The target is bacterial ribulose-phosphate 3-epimerase, an enzyme of the pentose phosphate pathway.

Target sequence: MKVAPSILAADFCNLAEEIRRVGVAGADLLHLDVMDGVFVPNLTFGPPIVEAINRMTDMELDAHLMIVRPERYVPQFLDAGADWLSFHAEATEKVDECIAVIKGRNKNAGLALSPPTPFKYIQQYMDKLDYILVMTVNPGFYGQQFIETVLKKVVEIKTWITQHGLTCLIEVDGGINSSTVGKLCDVGVDIIVAGAGIFKHNDYKEAIEELRCSKA

Starting binder, a 66-residue minibinder: DKEEIEKLLKEYLPQFKERLENATDKDDLKVQKRMIKIYRSELKEANSDLYKEAEELLEKFKKKIN

Predicted complex (target, then binder):
Amino acid sequence: MKVAPSILAADFCNLAEEIRRVGVAGADLLHLDVMDGVFVPNLTFGPPIVEAINRMTDMELDAHLMIVRPERYVPQFLDAGADWLSFHAEATEKVDECIAVIKGRNKNAGLALSPPTPFKYIQQYMDKLDYILVMTVNPGFYGQQFIETVLKKVVEIKTWITQHGLTCLIEVDGGINSSTVGKLCDVGVDIIVAGAGIFKHNDYKEAIEELRCSKA
Amino acid sequence: DKEEIEKLLKEYLPQFKERLENATDKDDLKVQKRMIKIYRSELKEANSDLYKEAEELLEKFKKKIN
């Protein structure tokens, strides 16, 4: 189980220290939520901020593109230092092109799904992907609650991976904290994204450890 | 399933209406059309009353693109 703190919940007035603290606390990836105000109703940051973060840390950067027509910017996010790059299946008709560019740079190619989008819309790409990002909240809305019914989609994806002998990983993002993570462990999730569940905790190490699945 | 997909999509449908009013870039409108087509199909399979609203939005997006 990998834990990826979402810097969107961090104190941006003290971002370098926030990143240092989660790194010392044992975070595996740093999750970077990129929003364009068009695909989702919120706007965050782009390649210059990703590049600055890349200079702050040796952690792998897990960039999540919530932008329309991501093919326009995939190369720029890779140049900025993204090590894992996901984009939304709903946002483009050029999925194969985006995957090819990411994998051509020897980076991890991810395809993201919003909660209402069923697995069948990305099934054809599964053998090309390094990971799938399943949103458990509607992206771009502040204060969203974890959507338990999306767990059926996670189970469906996991079953497909097993049946086809794939090595694709499952990442989940949205409303994850110590009270919700157990349901994700039960279905075999590989990567957990948490924002407030880590950055609003008094002890980052304790918060991260609480999010790791316990051994049976 | 009908109640689940309706709950999920009630937040999206008003956004599509707002984007229809504000969008001027045809390529961005095409992305929105693709999203509506996906969600319309899910509402149809669920036998949802929201199917009609999604269908109306799709037609409006098609007209604005053309």

The site is mostly loops, including target Val38 to Pro41, Val68 and Arg69, Ser114 to Pro118, and Asn138 to Phe141, with helical residues such as Glu90 and Tyr121 alongside. The binder meets it with helices 1 and 2. Every structure and binding outcome here comes from prediction, not measurement. Each round alters the reference, the best design so far, and is judged against it.

Q: Binder Leu8, in helix 1, rests on target Pro115 and Pro116. What happens to binding when the binder carries L8A?

A: Binding is predicted to deteriorate. Ala8 only grazes target Asn138, and binder Leu9 and Gln15 lose their packing too. A methyl group is probably too small to cover the nonpolar proline rings.

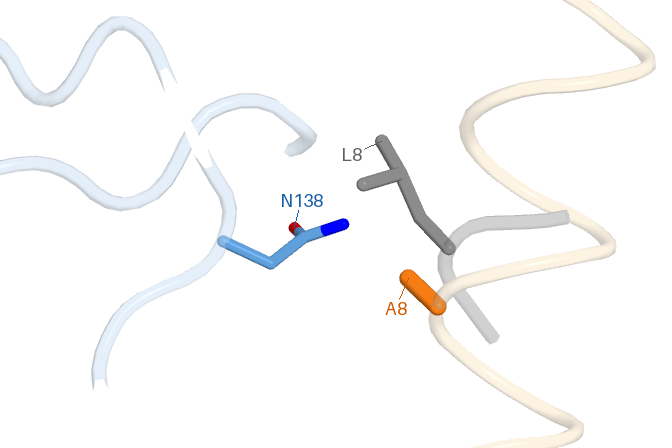
L8A near target Asn138, with the old binder laid onto the new pose; in close-ups the old side chain is gray, the new one orange and the target blue. Throughout, dashed lines are the polar contacts of just the one model drawn; only those that persist from model to model count as bonds in the text.

Q: Binder Met35, in helix 2, lies against target Phe39 and Glu90. Would M35E be worth keeping?

A: Yes, predicted binding improves, and M35E enters the reference. Glu35 touches only Glu90, while binder Asp28 gains target Val68 and binder Val31 gains target Arg69. Hydrogen bonds to the target's Val38 backbone disappear. These contacts do not readily explain the gain, especially as neighboring acids would normally repel.

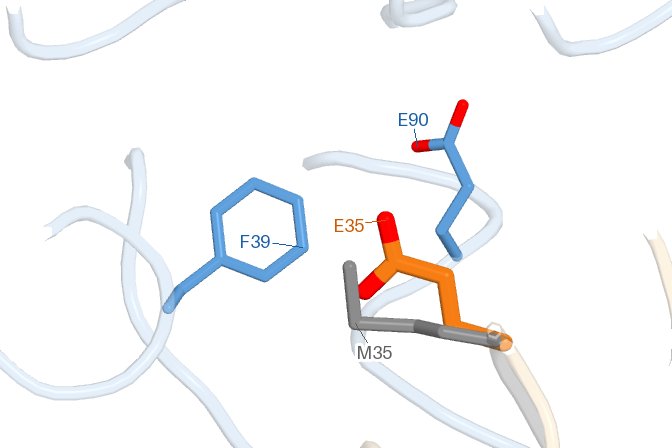
M35E with target Phe39 and Glu90.

Q: In helix 1, binder Glu18 has no steady contact, and Arg19 hydrogen-bonds to the backbone of target Phe39. My budget covers only predicted improvements. Does E18S/R19Q qualify?

A: It doesn't; modelled binding goes down. Ser18 stays free, Gln19 just brushes target Val38, and binder Glu42 loses its salt bridge to target Lys120. Glutamine may lack the reach of arginine, though the two substitutions cannot be judged separately.

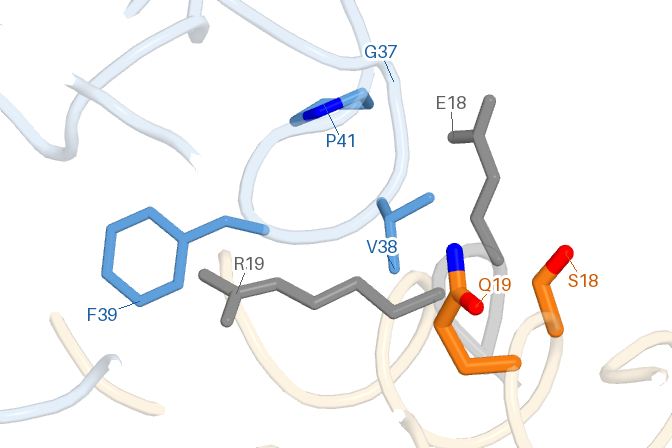
E18S/R19Q beside target Val38, Phe39 and Pro41.

Q: Binder Leu8 now touches target Pro115, Pro116 and Ile147, while Ala23, in a binder loop, has no steady partner. After L8A/A23M, is binding more or less avid?

A: Much less avid, the prediction suggests. Ala8 offers only a backbone hydrogen bond to target Asn138, and Met23 scarcely reaches target Val38. Lost leucine packing probably contributes, as in round 1, but the share due to Met23 is unknown.

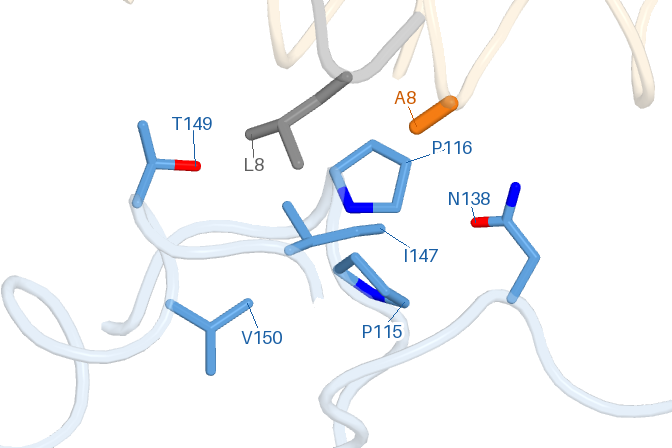
L8A with target Pro115, Pro116, Asn138 and Ile147.

Q: Binder Glu4, in helix 1, touches target Thr149 and forms a salt bridge with Lys152. Binder Tyr39, in helix 2, lies on target Pro116 and Thr117 and hydrogen-bonds to the latter. Is E4K/Y39I predicted to improve on the reference?

A: No, it is a large step backward, and no reliable bound arrangement emerges. Lys4 could repel target Lys152, and isoleucine cannot supply the flat ring of tyrosine. Either or both may be responsible.

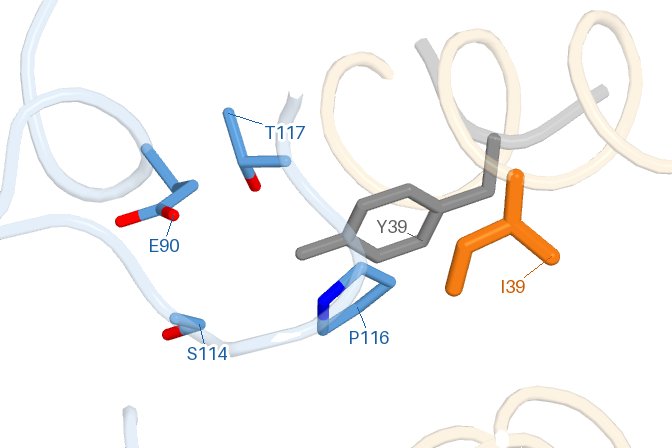
Y39I with target Ser114, Pro116 and Thr117.

Q: Binder Asp27, in helix 2, sits against target Arg69. What is the call on D27S: keep, cut or indifferent?

A: Cut; computed binding worsens. Ser27 still touches Arg69, so contact alone does not explain the decline. The arginine plausibly favors a negative charge nearby, even without a direct salt bridge.

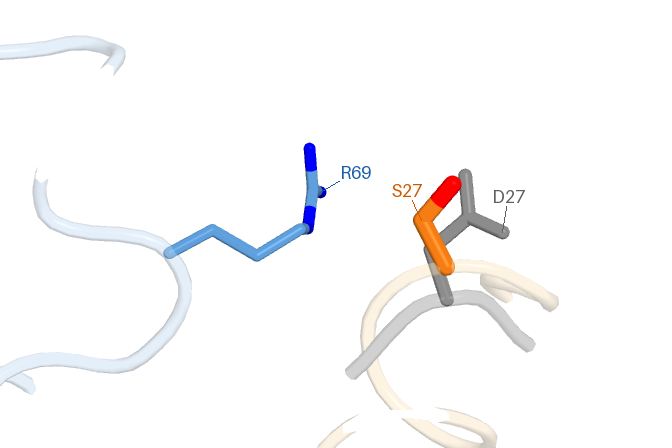
D27S with target Arg69.

Q: Binder Tyr39 covers target Pro116 and Thr117, hydrogen-bonding to the threonine. What happens to binding with Y39V?

A: Predicted binding deteriorates sharply, and the binder cannot be placed with confidence. This substitution alone is enough for the loss. Valine is short and branched near the backbone, so it probably leaves bare the surface that the ring covers.

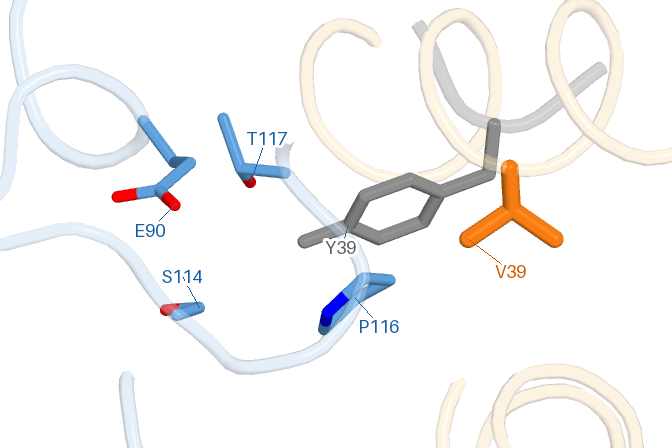
Y39V with target Ser114, Pro116 and Thr117.

Q: In helix 2, binder Arg34 hydrogen-bonds to the backbone of target Thr92 and leans on Glu93, while binder Glu35 touches target Glu90. Would R34A/E35L be worth adopting?

A: No, predicted binding declines steeply, with no trustworthy complex to inspect. Removing a positive hydrogen-bond donor from this acidic patch is a plausible cause, but Leu35 may also contribute.

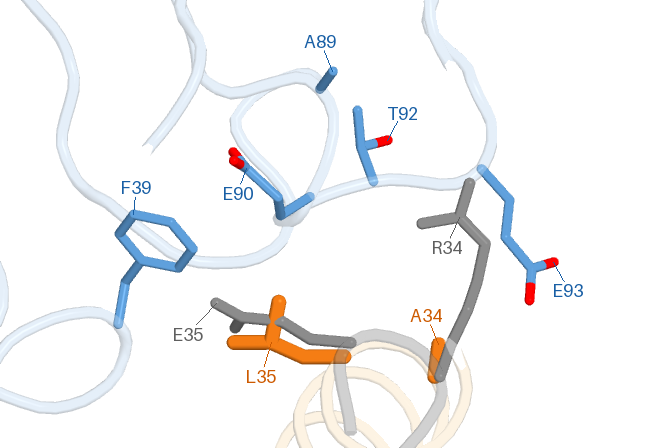
R34A/E35L with target Glu90, Thr92 and Glu93.

Q: Binder Tyr12, in helix 1, hydrogen-bonds to target Ser114 and contacts Pro116 and Asn138. Binder Ser41, in helix 2, skims target Tyr121. Does Y12Q/S41R qualify as a predicted improvement?

A: It doesn't; modelled binding falls. Gln12 touches and hydrogen-bonds to Asn138 but gives up Ser114 and Pro116, while Arg41 still only skims Tyr121. The missing ring is the likelier cause, although it is not tested alone.

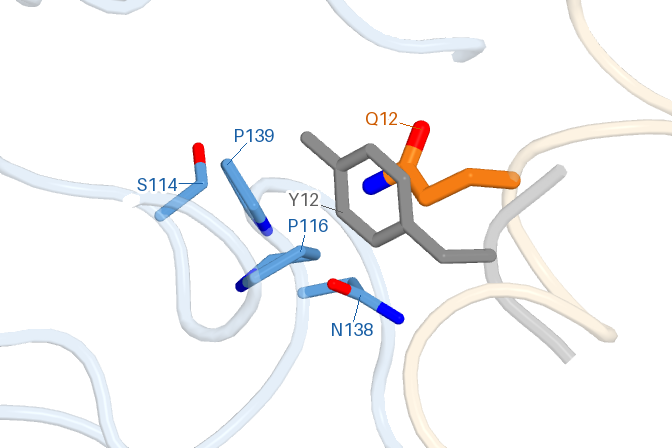
Y12Q with target Ser114, Pro116 and Asn138.

Q: In helix 2, binder Val31 nestles against target Val68, Arg69 and Ala91. Binder Glu42 touches target Pro118, forms a salt bridge with Lys120 and hydrogen-bonds to Tyr121. After V31L/E42W, is binding more or less avid?

A: Far less avid in the prediction, which yields no dependable pose. Leucine may crowd a space suited to valine, and tryptophan replaces the acid's charge with bulk. Their effects cannot be separated.

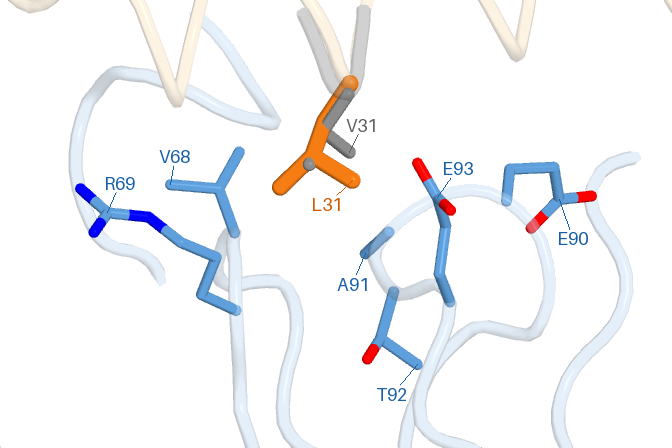
V31L with target Val68, Arg69 and Ala91.

Q: Binder Tyr39 has its ring on target Pro116 and Thr117 and a hydrogen bond to Thr117. Is Y39L predicted to improve on the reference?

A: No, it is a major step backward. Leu39 keeps Pro116 but loses Thr117, and binder Leu9 slips off Pro116. Taken with the valine result, this suggests that hydrophobicity is not enough and that a flat aromatic face suits the proline better.

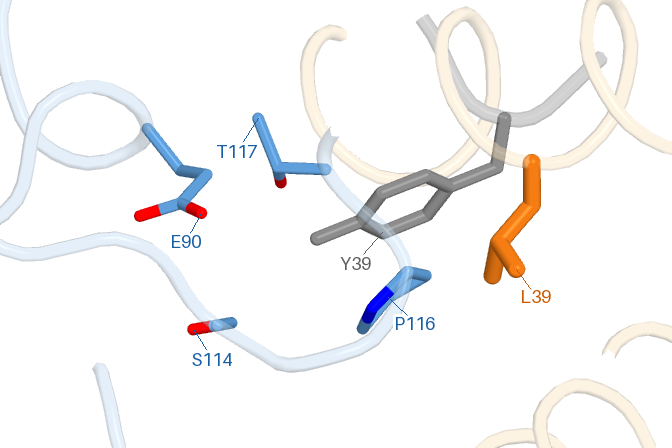
Y39L with target Pro116 and Thr117.

Q: Binder Asp28, in helix 2, contacts target Val38 and Val68 and forms a salt bridge with Arg69. Keep, cut or indifferent on D28E?

A: Cut; predicted binding worsens. Glu28 retains only Val38, and binder Asp27 takes up a salt bridge with Arg69 instead. The charge is unchanged, so the extra methylene probably puts the carboxylate out of position.

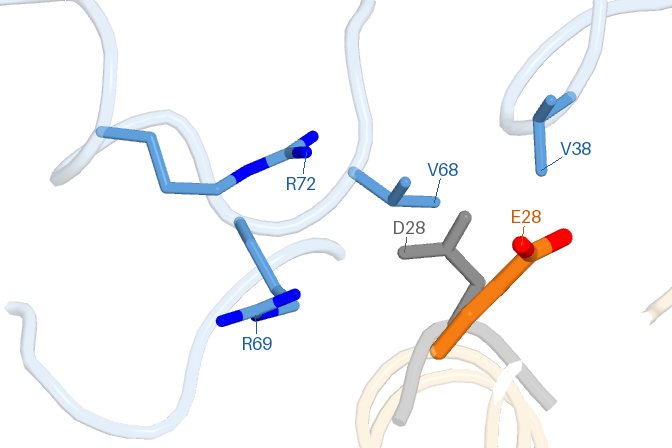
D28E with target Val38, Val68 and Arg69.

Q: Binder Asp1, at the N-terminus, lightly touches target Lys152. What happens to binding with D1R?

A: Binding is expected to deteriorate. Arg1 finds no steady partner. So faint a contact explains little, but reversing the charge near a lysine may turn attraction into repulsion.

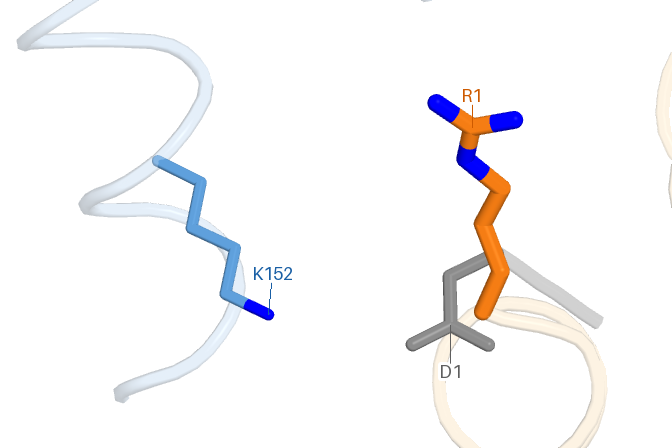
D1R with target Lys152.

Q: Binder Gln15, in helix 1, rests on target Phe141, and binder Tyr39 contacts target Pro116 and hydrogen-bonds to Thr117. Would Q15F/Y39F be worth keeping?

A: Yes, computed binding improves, and both substitutions join M35E in the reference. Phe15 spreads across target Phe39, Val40, Pro41 and Phe141, and binder Tyr12 also reaches Phe141. Binder Phe39 stays on Pro116 but loses Thr117.

Filling a hydrophobic patch with Phe15 is a plausible source of the gain, though neither substitution is tested alone. In this combination at least, position 39 manages without a hydroxyl while it keeps its ring.

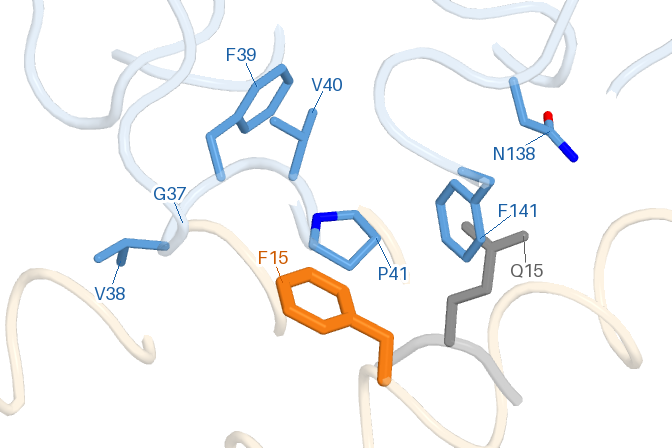
Q15F with target Phe39, Val40, Pro41 and Phe141.

Q: Binder Leu8 sits on target Pro115 and Pro116, and binder Arg19 on target Val38. Does L8F/R19A qualify as a predicted improvement?

A: It doesn't; modelled binding drops a long way. Phe8 keeps both prolines and adds target Phe146, Thr149 and a backbone hydrogen bond to Asn138. Ala19 has no steady contact, and binder Val31 loses target Phe39. Losing the arginine may outweigh the added packing, or the larger ring may shift the helix.

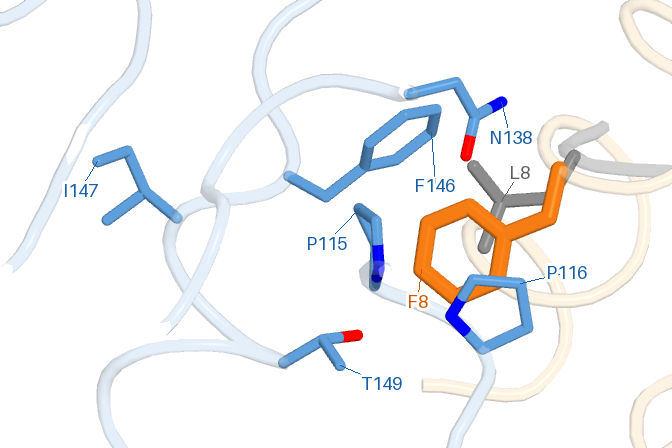
L8F with target Pro115, Pro116, Phe146 and Thr149.

The best design overall is the round 14 reference, Q15F/M35E/Y39F. It is predicted to bind far better than the start, and its interface is modelled with confidence.

Final sequence: DKEEIEKLLKEYLPFFKERLENATDKDDLKVQKREIKIFRSELKEANSDLYKEAEELLEKFKKKIN

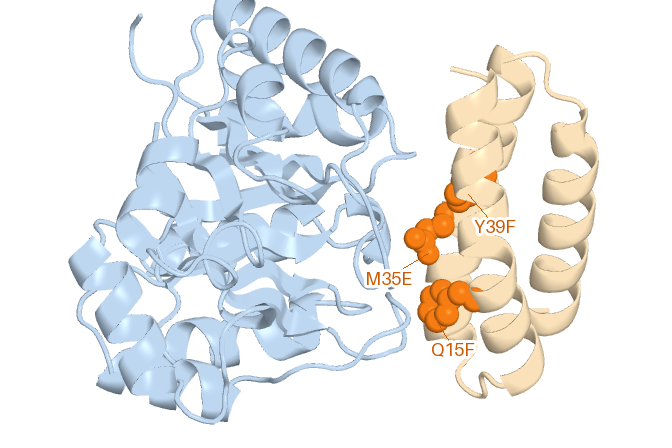
The whole final complex, with the target pale blue, the binder pale orange and side chains that differ from the start as orange spheres.

Against this target, the predictions favor nonpolar cover for the proline-rich loop: binder Leu8 on target Pro115 and Pro116, and an aromatic ring at binder position 39 on Pro116. On evidence from paired substitutions, they also favor binder Phe15 between target Pro41 and Phe141, Tyr12 by target Asn138, a long Arg19 by target Val38, and a compact Val31 against target Val68 and Ala91.

Among charged binder residues, they favor aspartates at 27 and 28 beside target Arg69, and glutamate over methionine at 35, for reasons that remain unclear. Arg34 by target Glu93 and Glu42 by target Pro118 also look worth preserving, though neither is tested alone. The predictions argue against alanine at 8, aliphatic side chains at 39, a longer acid at 28, and positive charge at the binder's N-terminus near target Lys152.